User: The target is thymidylate kinase from Bacillaceae: MIIIALEGLDKSGKKSQADKLHEALYERGYNVEQSEFHRYDTPTGGLIRQFLDGEYNPGQLAIECIMAADKYAQLNWFEELAEKLDVLILDRYLVSQLVYSTANGVDIDFTANLLDRMPEPNFQIFLDIEPEESMKRKGKHGENDKYESDKELLTRARDLYLRYMKLEEEDGNAMILDGTLAVEELHQQILERTLSLLTESKGE

The starting nanobody, numbered sequentially, is: EVQLVESGGGVVQPGGSLRLSCVASRITVENRSMAWYRQTPGNQRDWLATIKNGDFTNYADSVKGRFTVSRDNAKNTVYLQMNSLRPEDTALYYCRDRLTGYWGQGTLVTVSS

Predicted starting complex, target first:
């Protein structure tokens, strides 16, 4: 099973690109599933939703631990999927937590040590947009969560994403794309890279 | 802060072998995704090998079958065993913690007759 993580600020087009990639792989006969972090329909995911909505305020270190636990709660499910799937597409994964925790002043080593038992993605796609673009697309007042409404946080998060993803791109483990490009243009680049990875995986 | 210290570089003849070491501090290398890279002057760093959780390994095609990545958890150290060395393997070799993105300072390998 190949894990592909889609990363970026909110409103960068991750959901649209996940859906298009899923459909294109399904049409080609691959066993594919998509999911997201966090798992808001679970007890840990519920706490994270309350935090993002401003209803639960346990402190940043506590929420980072809960976010890590929410990921670890999915390990058995990942093992089940690995027996069935060619591709798992994730809307946000490990790098999202590293980026936002660091942007909130948490030592990157703390968050990294929390996450170091999770399976790593085989490839990551960063859809880059400006913080202003992320903030515009949420729609009406009060619909943005705690992170989406903080421009300084989003600016730090974008800078951290770019620094991390540039290094991963040099390794062939990530692709940085301009999230303002046309949906179909982004899709074609993502699909081409994904099909290349699937060919390489078979050649192991 | 994470510190990675590479060692074991040196001068070796074509066909020779070297073992590089990467000693980590403030992280545990056990079950961590750690990688080796190399860089020649004027070029980008090239990925060579990764050791992942569960000791799964991946290699670049240019080194597959010649290089082996491993770790010693008791010493908190990652190794790169390099066999059948060629002049084109001459480079500065780096260890990286892939999750945090931290790099070591590098160790120089020179393969010359």
């Amino acid at each position: 099973m190949i894990i592909i993580a889609l990363e970026g600020l909110d409103k960068s087009g991750k959901k649209s690109q996940a859906d298009k990639l899923h459909e294109a792989l399904y049409e080609r006969g691959y066993n594919v599933e998509q999911s997201e972090f966090h798992r808001y329909d679970t007890p840990t995911g519920g706490l994270i939703r309350q935090f993002l909505d401003g209803e639960y305020n346990p402190g940043q270190l506590a929420i980072e631990c809960i976010m890590a636990a929410d990921k670890y709660a999915q390990l058995n499910w990942f093992e089940e999927l690995a027996e069935k799937l060619d591709v798992l597409i994730l809307d946000r994964y490990l790098v999202s937590q590293l980026v936002y925790s660091t942007a909130n002043g948490v030592d990157i080593d703390f968050t990294a040590n929390l996450l170091d038992r999770m399976p790593e993605p085989n490839f990551q796609i960063f859809l880059d947009i400006e913080p202003e673009e992320s903030m515009k697309r949420k729609g009406k007042h009060g619909e943005n969560d705690k992170y989406e409404s903080d421009k300084e946080l989003l600016t730090r998060a974008r800078d951290l994403y770019l620094r991390y993803m540039k290094l991963e791109e040099e390794d062939g483990n990530a692709m940085i794309l301009d999230g303002t490009l046309a949906v179909e243009e982004l899709h074609q680049q993502i699909l081409e890279r994904t099909l290349s990875l699937l060919t390489e995986s078979k050649g192991e | 802060e994470v510190q990675l210290v590479e060692s074991g570089g040196g001068v070796v003849q074509p066909g020779g072998s070297l073992r590089l070491s990467c000693v980590a501090s403030r992280i545990t290398v056990e079950n961590r995704s750690m990688a080796w890279y190399r860089q020649t002057p004027g070029n980008q760093r090239d990925w060579l090998a990764t050791i992942k959780n569960g000791d799964f390994t991946n290699y670049a095609d240019s080194v597959k079958g010649r290089f082996t990545v491993s770790r010693d958890n008791a010493k908190n150290t990652v190794y790169l065993q390099m066999n059948s060395l060629r002049p084109e393997d001459t480079a500065l070799y780096y260890c990286r913690d892939r999750l945090t993105g931290y790099w070591g300072q590098g160790t120089l390998v020179t393969v010359s007759s």

Reply: All structures and binding effects here are computed rather than measured.

User: Binder R32 in CDR1 rests against target D116. How does R32->Y rank against the starting sequence?

Reply: Below it in predicted binding. No reliable pose emerges, but arginine's positive charge may suit the acidic D116 better than an aromatic ring.

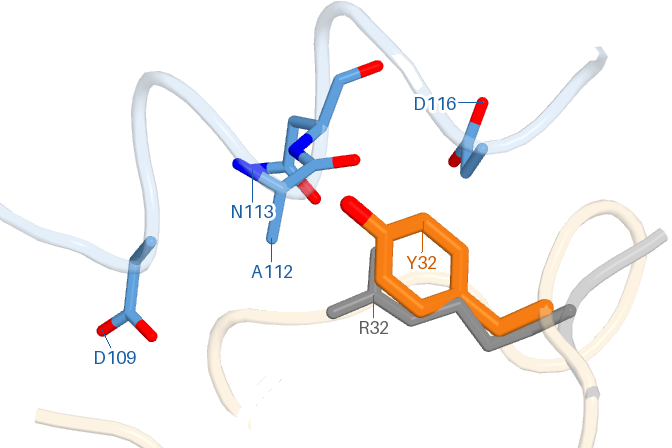
R32->Y is overlaid on the earlier pose near target D109, A112, N113 and D116, with the old side chain gray, the new orange and the target blue. These views use one predicted model apiece and draw its polar contacts as dashes; a bond that most other predictions lack is treated as absent in the text.

User: Would R32->N + N53->E + R96->K destabilise the complex? R32 touches target D116, N53 in CDR2 lacks a steady partner, and R96 in CDR3 meets target L167 and salt-bridges D171.

Reply: Yes, it likely would. The pose is uncertain and no edit is isolated, though losing positive charge plausibly hurts against this acidic surface.

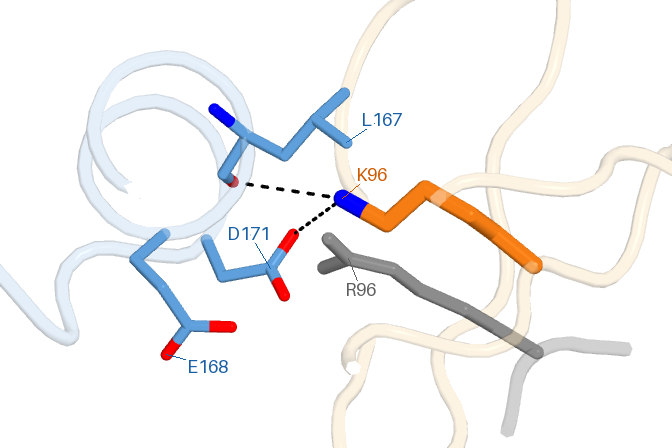
R96->K appears near target L167, E168 and D171.

User: K52 in CDR2 grazes target N122. How would binding shift with K52->R?

Reply: It would probably strengthen, making this candidate the parent sequence. R52 hydrogen-bonds to the target's P121 backbone, perhaps through arginine's longer reach, although binder R96 loses its bridge to target D171.

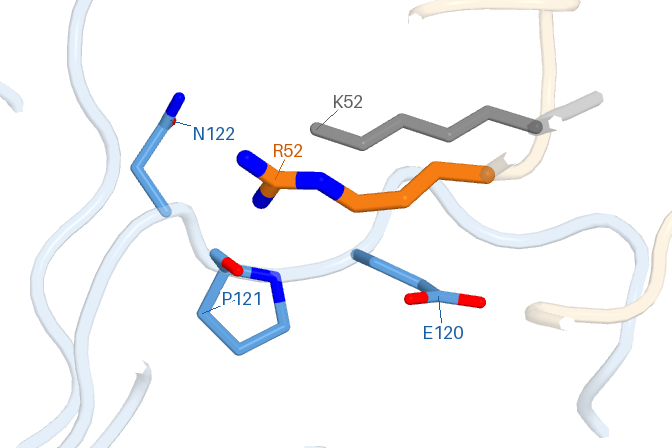
K52->R appears near target E120, P121 and N122.

User: What is the impact of I27->L + N31->R + R52->L? In CDR1, I27 brushes target N113 and N31 lies against target D116 and R117, while R52 bonds to target P121.

Reply: Negative, most likely, with no dependable pose. Leucine cannot supply R52's side-chain hydrogen bond, but the other edits may contribute.

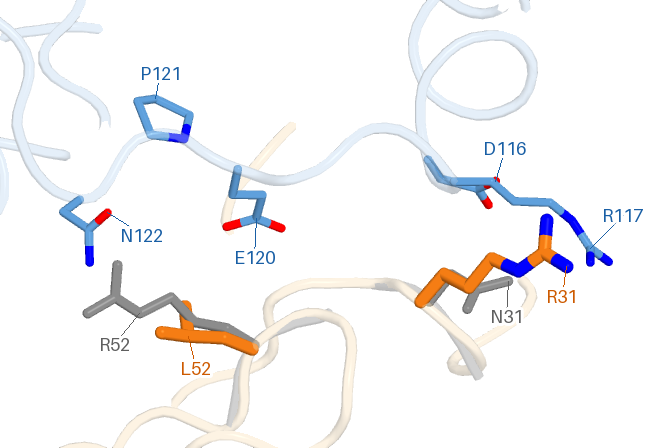
N31->R + R52->L is overlaid on the earlier pose near target D116, R117 and P121.

User: Where does S33->K + G101->L + Y102->W rank? S33 in CDR1 hydrogen-bonds to target E120; in CDR3, G101 has no steady contact and Y102 leans on target D109.

Reply: Below the parent sequence in predicted binding. All three residues grow, so crowding is possible, but the pose is too uncertain to tell.

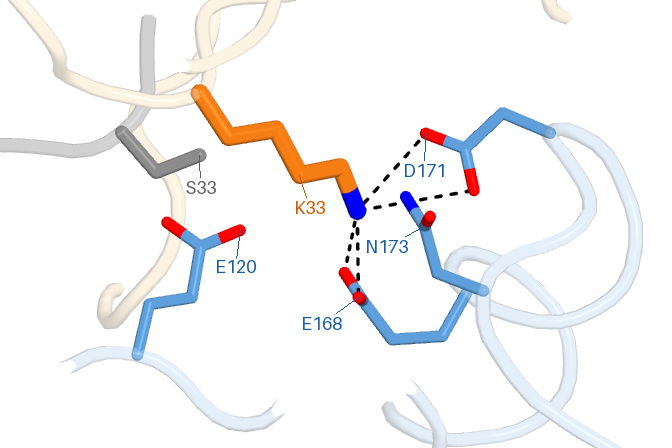
S33->K appears near target E120, E168 and D171.

User: Would S33->N alone, changing that partner of target E120, destabilise the complex?

Reply: No, stability likely stays the same, and S33 is kept. The pose shifts, with N33 retaining a backbone hydrogen bond to target E120 and reaching the P121 backbone. Lost contacts with target N113 and A112 may offset the gains.

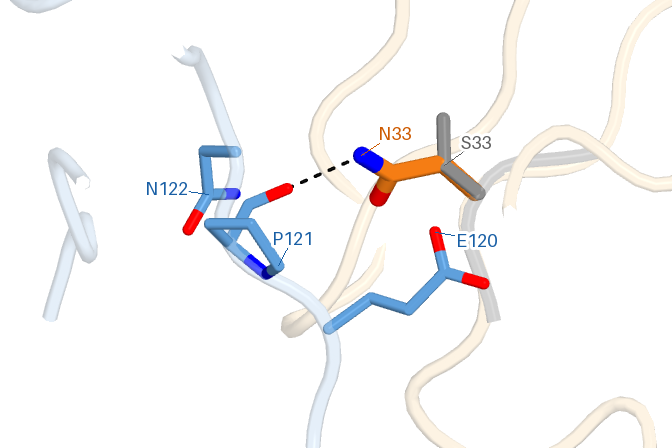
S33->N appears near target E120, P121 and N122, with the old binder overlaid on the new pose.

User: N58 in CDR2 makes no lasting target contact. How would binding shift with N58->K?

Reply: It would probably strengthen greatly, and K58 joins the parent sequence. It has no steady partner either, but binder R96 gains salt bridges to target E168 and D171, while binder R98 loses one to D171. Added positive charge may help here, though direct contacts don't explain so large a gain.

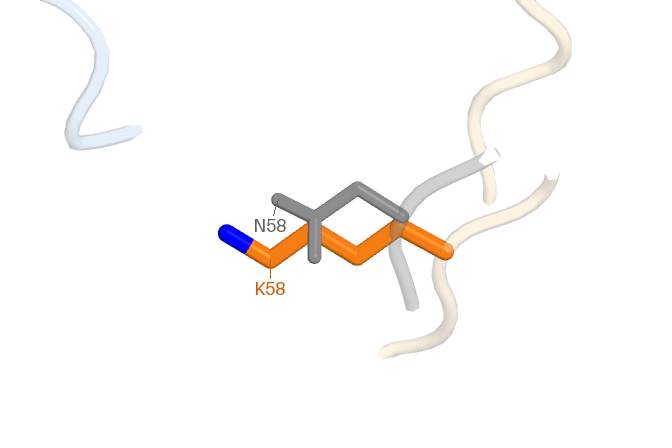
N58->K appears with no target residue close enough to draw.

User: What impact does I27->T + N31->Y + R98->I have? I27 grazes target N113, N31 meets target D116 and R117, and R98 in CDR3 salt-bridges target E168 while its backbone bonds to Y164.

Reply: Most likely a negative one. T27 and Y31 gain hydrogen bonds to target N113 and R117 respectively, but I98 only skims target Y164 and E168. Losing the charge pair may outweigh those additions.

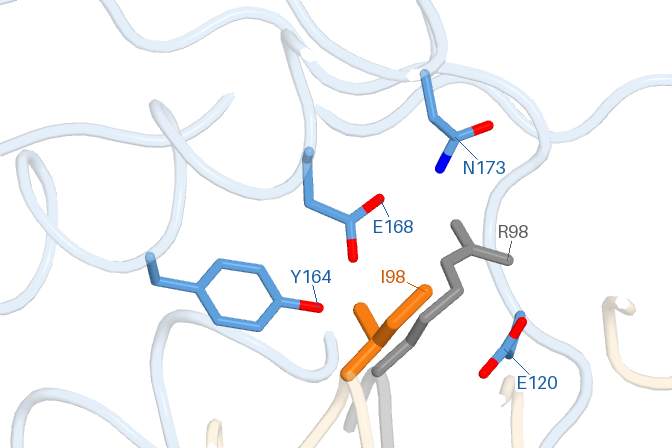
R98->I appears near target E120, Y164 and E168.

User: How does S33->E + L99->V + Y102->D rank? S33's backbone bonds to target E120, L99 in CDR3 nestles against target L98, A112 and D116, and Y102 lies on target I108 and hydrogen-bonds to D109.

Reply: Far below the parent sequence in predicted binding, with no trustworthy pose. The new acids may repel target E120 and D109, while smaller CDR3 side chains may sacrifice hydrophobic packing.

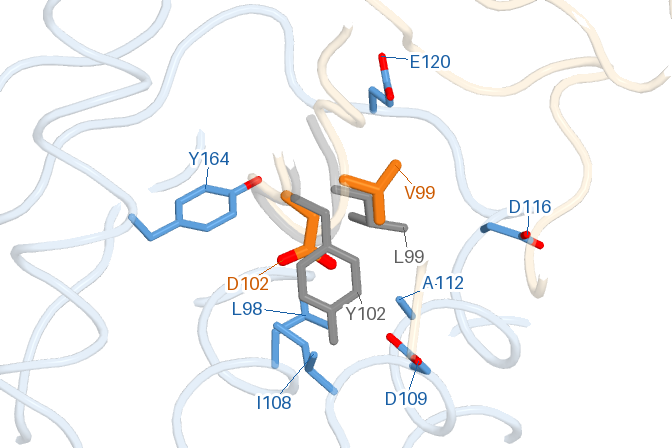
L99->V + Y102->D is overlaid on the earlier pose near target L98, I108, D109 and A112.

User: R32 now touches target A112, hydrogen-bonds to N113 and salt-bridges D116. Would R32->N alone destabilise the complex?

Reply: Yes, likely by a large margin. The pose is unresolved, but short, neutral asparagine cannot form the salt bridge and probably cannot span those partners.

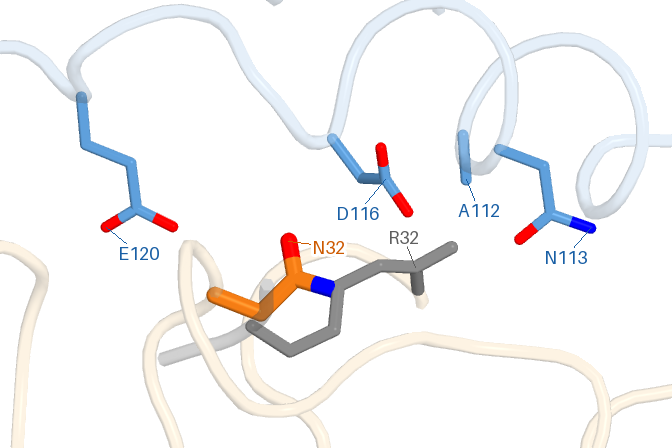
R32->N appears near target A112, N113 and D116.

User: R26 in CDR1 just brushes target N113. How would binding shift with R26->W?

Reply: It would probably not shift, so R26 stays. Tryptophan makes the same glancing contact, suggesting that this side chain contributes little.

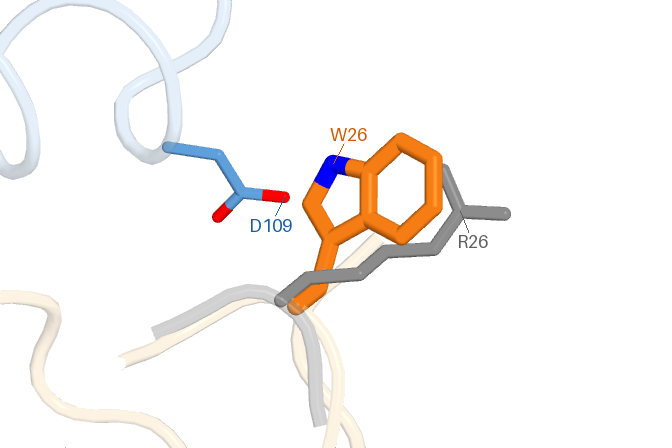
R26->W appears near target D109.

User: What is the impact of Y102->V, replacing the ring that rests on target I108 and bonds to D109?

Reply: Strongly negative, most likely, and no reliable pose emerges. Valine is hydrophobic but lacks tyrosine's broad ring and hydroxyl, so reach, hydrogen bonding or both probably matter.

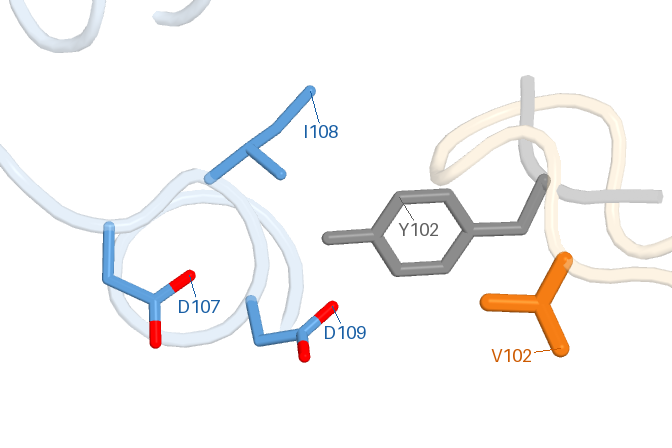
Y102->V appears near target D107, I108 and D109.

User: Where does N31->Y + S33->G + K58->N rank? N31 touches target D116 and R117, S33's backbone bonds to target E120, and K58 lacks a steady partner.

Reply: Below the parent sequence in predicted binding. Y31 keeps only target R117, G33 retains the backbone bond, and N58 grazes target D171. Binder R32 loses its links to target A112, N113 and D116, which may explain the drop without singling out an edit.

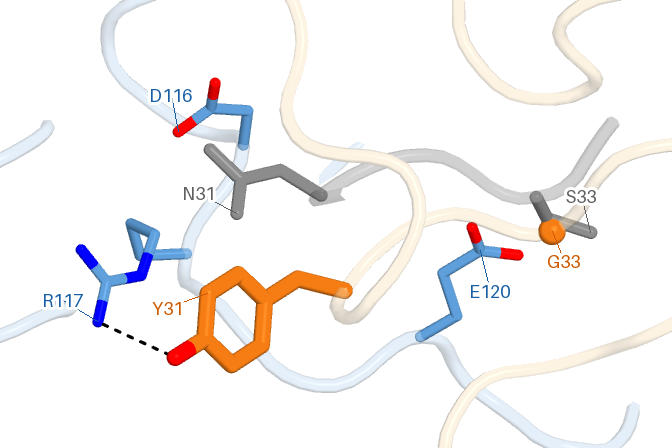
N31->Y + S33->G appears near target D116, R117 and E120.

User: N53 lightly touches target D116. Would N53->K destabilise the complex?

Reply: No, the complex is likely stabilised, and this candidate becomes the parent sequence. K53 hydrogen-bonds to the target backbone at D116 and M118 and lies against E120. A long, positive side chain seems suited to these carbonyls and nearby acids.

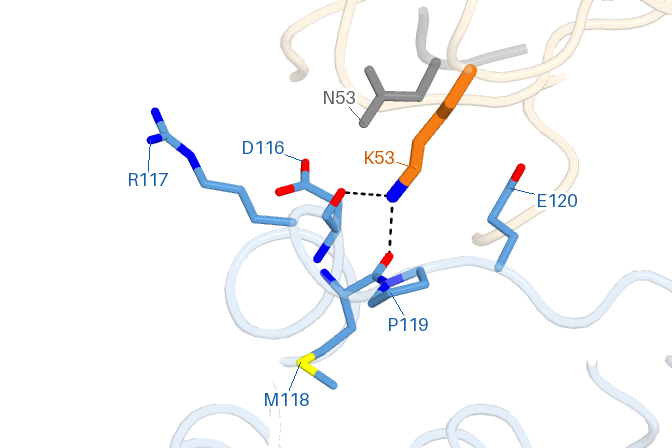
N53->K appears near target D116, M118 and E120.

User: How would binding shift with R52->E + R96->Y + L99->I? R52 now hydrogen-bonds to target N173, R96 meets target L167 and bridges E168 and D171, and L99 contacts target L98, A112 and D116.

Reply: It would likely weaken sharply. E52 scarcely reaches target N173, Y96 keeps only target L167, and I99 keeps only target L98. Lost salt bridges, added negative charge and a poorer hydrophobic fit could all contribute.

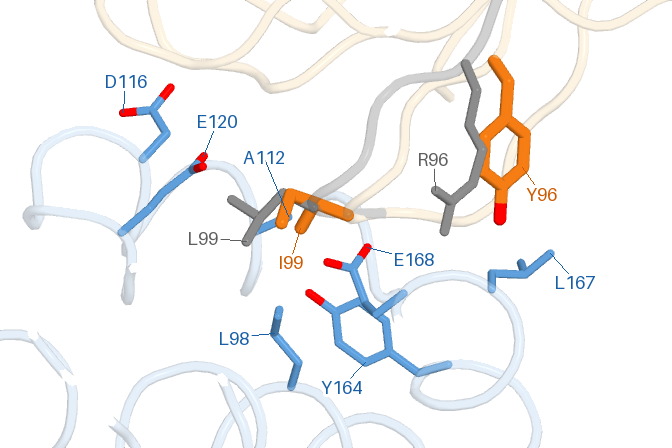
R96->Y + L99->I appears near target L98, A112, L167 and E168.

User: M34 in CDR1 has no steady target contact. What impact does M34->I have?

Reply: Negligible, most likely, so M34 stays. Isoleucine also makes no lasting contact, which fits a tolerated hydrophobic swap outside the interface.

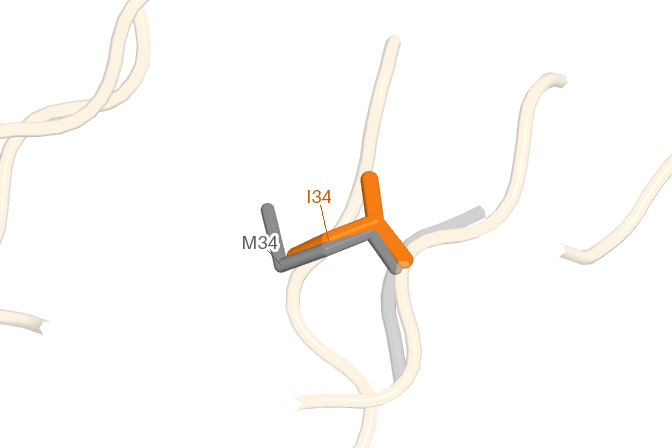
M34->I appears with no target residue within drawing range.

User: K58 now hydrogen-bonds to the target's D171 backbone. How does K58->N alone rank?

Reply: Level with the parent sequence in predicted binding, so K58 stays. N58 loses the bond, while binder framework residues Y37 and W103 gain contacts with target D171 and L167 respectively. Lysine's earlier advantage seems to depend on context; perhaps K53 now supplies enough charge.

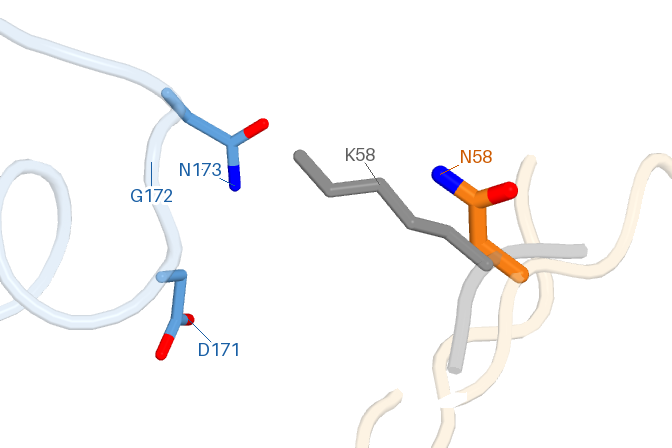
K58->N appears near target D171, G172 and N173.

User: Would S33->G + F56->S + G101->T destabilise the complex? S33 hydrogen-bonds to target E120, while F56 in CDR2 and G101 lack steady partners.

Reply: No, it is likely stabilised, and all three edits enter the parent sequence. G33 only grazes target E120, and S56 and T101 make no lasting contact. Elsewhere, binder T50 bonds to target D171, K53's backbone bonds to target E120, and binder T100 meets target I108. The benefit may be indirect and cannot be assigned to one edit.

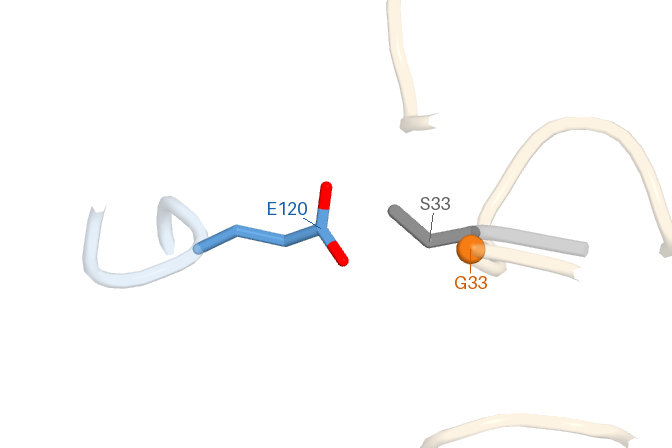
S33->G appears near target E120.

User: Which design is best overall, and what does this target want?

Reply: The best design is: EVQLVESGGGVVQPGGSLRLSCVASRITVENRGMAWYRQTPGNQRDWLATIRKGDSTKYADSVKGRFTVSRDNAKNTVYLQMNSLRPEDTALYYCRDRLTTYWGQGTLVTVSS

It carries S33->G + K52->R + N53->K + F56->S + N58->K + G101->T and is predicted to bind far better than the start, with a confidently modelled interface.

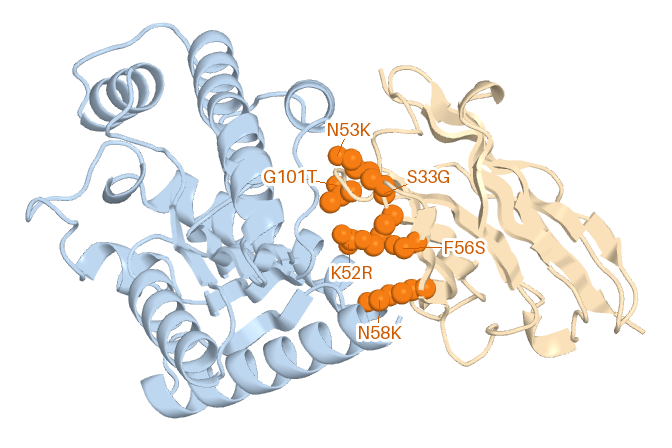
The final complex shows the target in pale blue, the binder in pale orange and the changed side chains as orange spheres.

The predictions favor long, positive binder side chains facing the target's acids: R32 at D116, R52 and K53 around E120, and R96 and R98 at E168. Single edits support positions 32, 52 and 53, whereas the case for 96 and 98 rests on contacts and combined edits. The value of K58 depends on context.

They also favor tyrosine at binder position 102, against target I108 and D109, and, less certainly, leucine at 99, against target L98 and A112. Binder framework residues Y37, W47 and W103 add aromatic contacts around target L167, E170 and D171. Binder positions 26 and 34 tolerate the swaps tried, and 33 accepts small, neutral residues. The predictions argue against replacing R32, shrinking Y102, stripping the CDR3 arginines or introducing acids opposite this already acidic surface.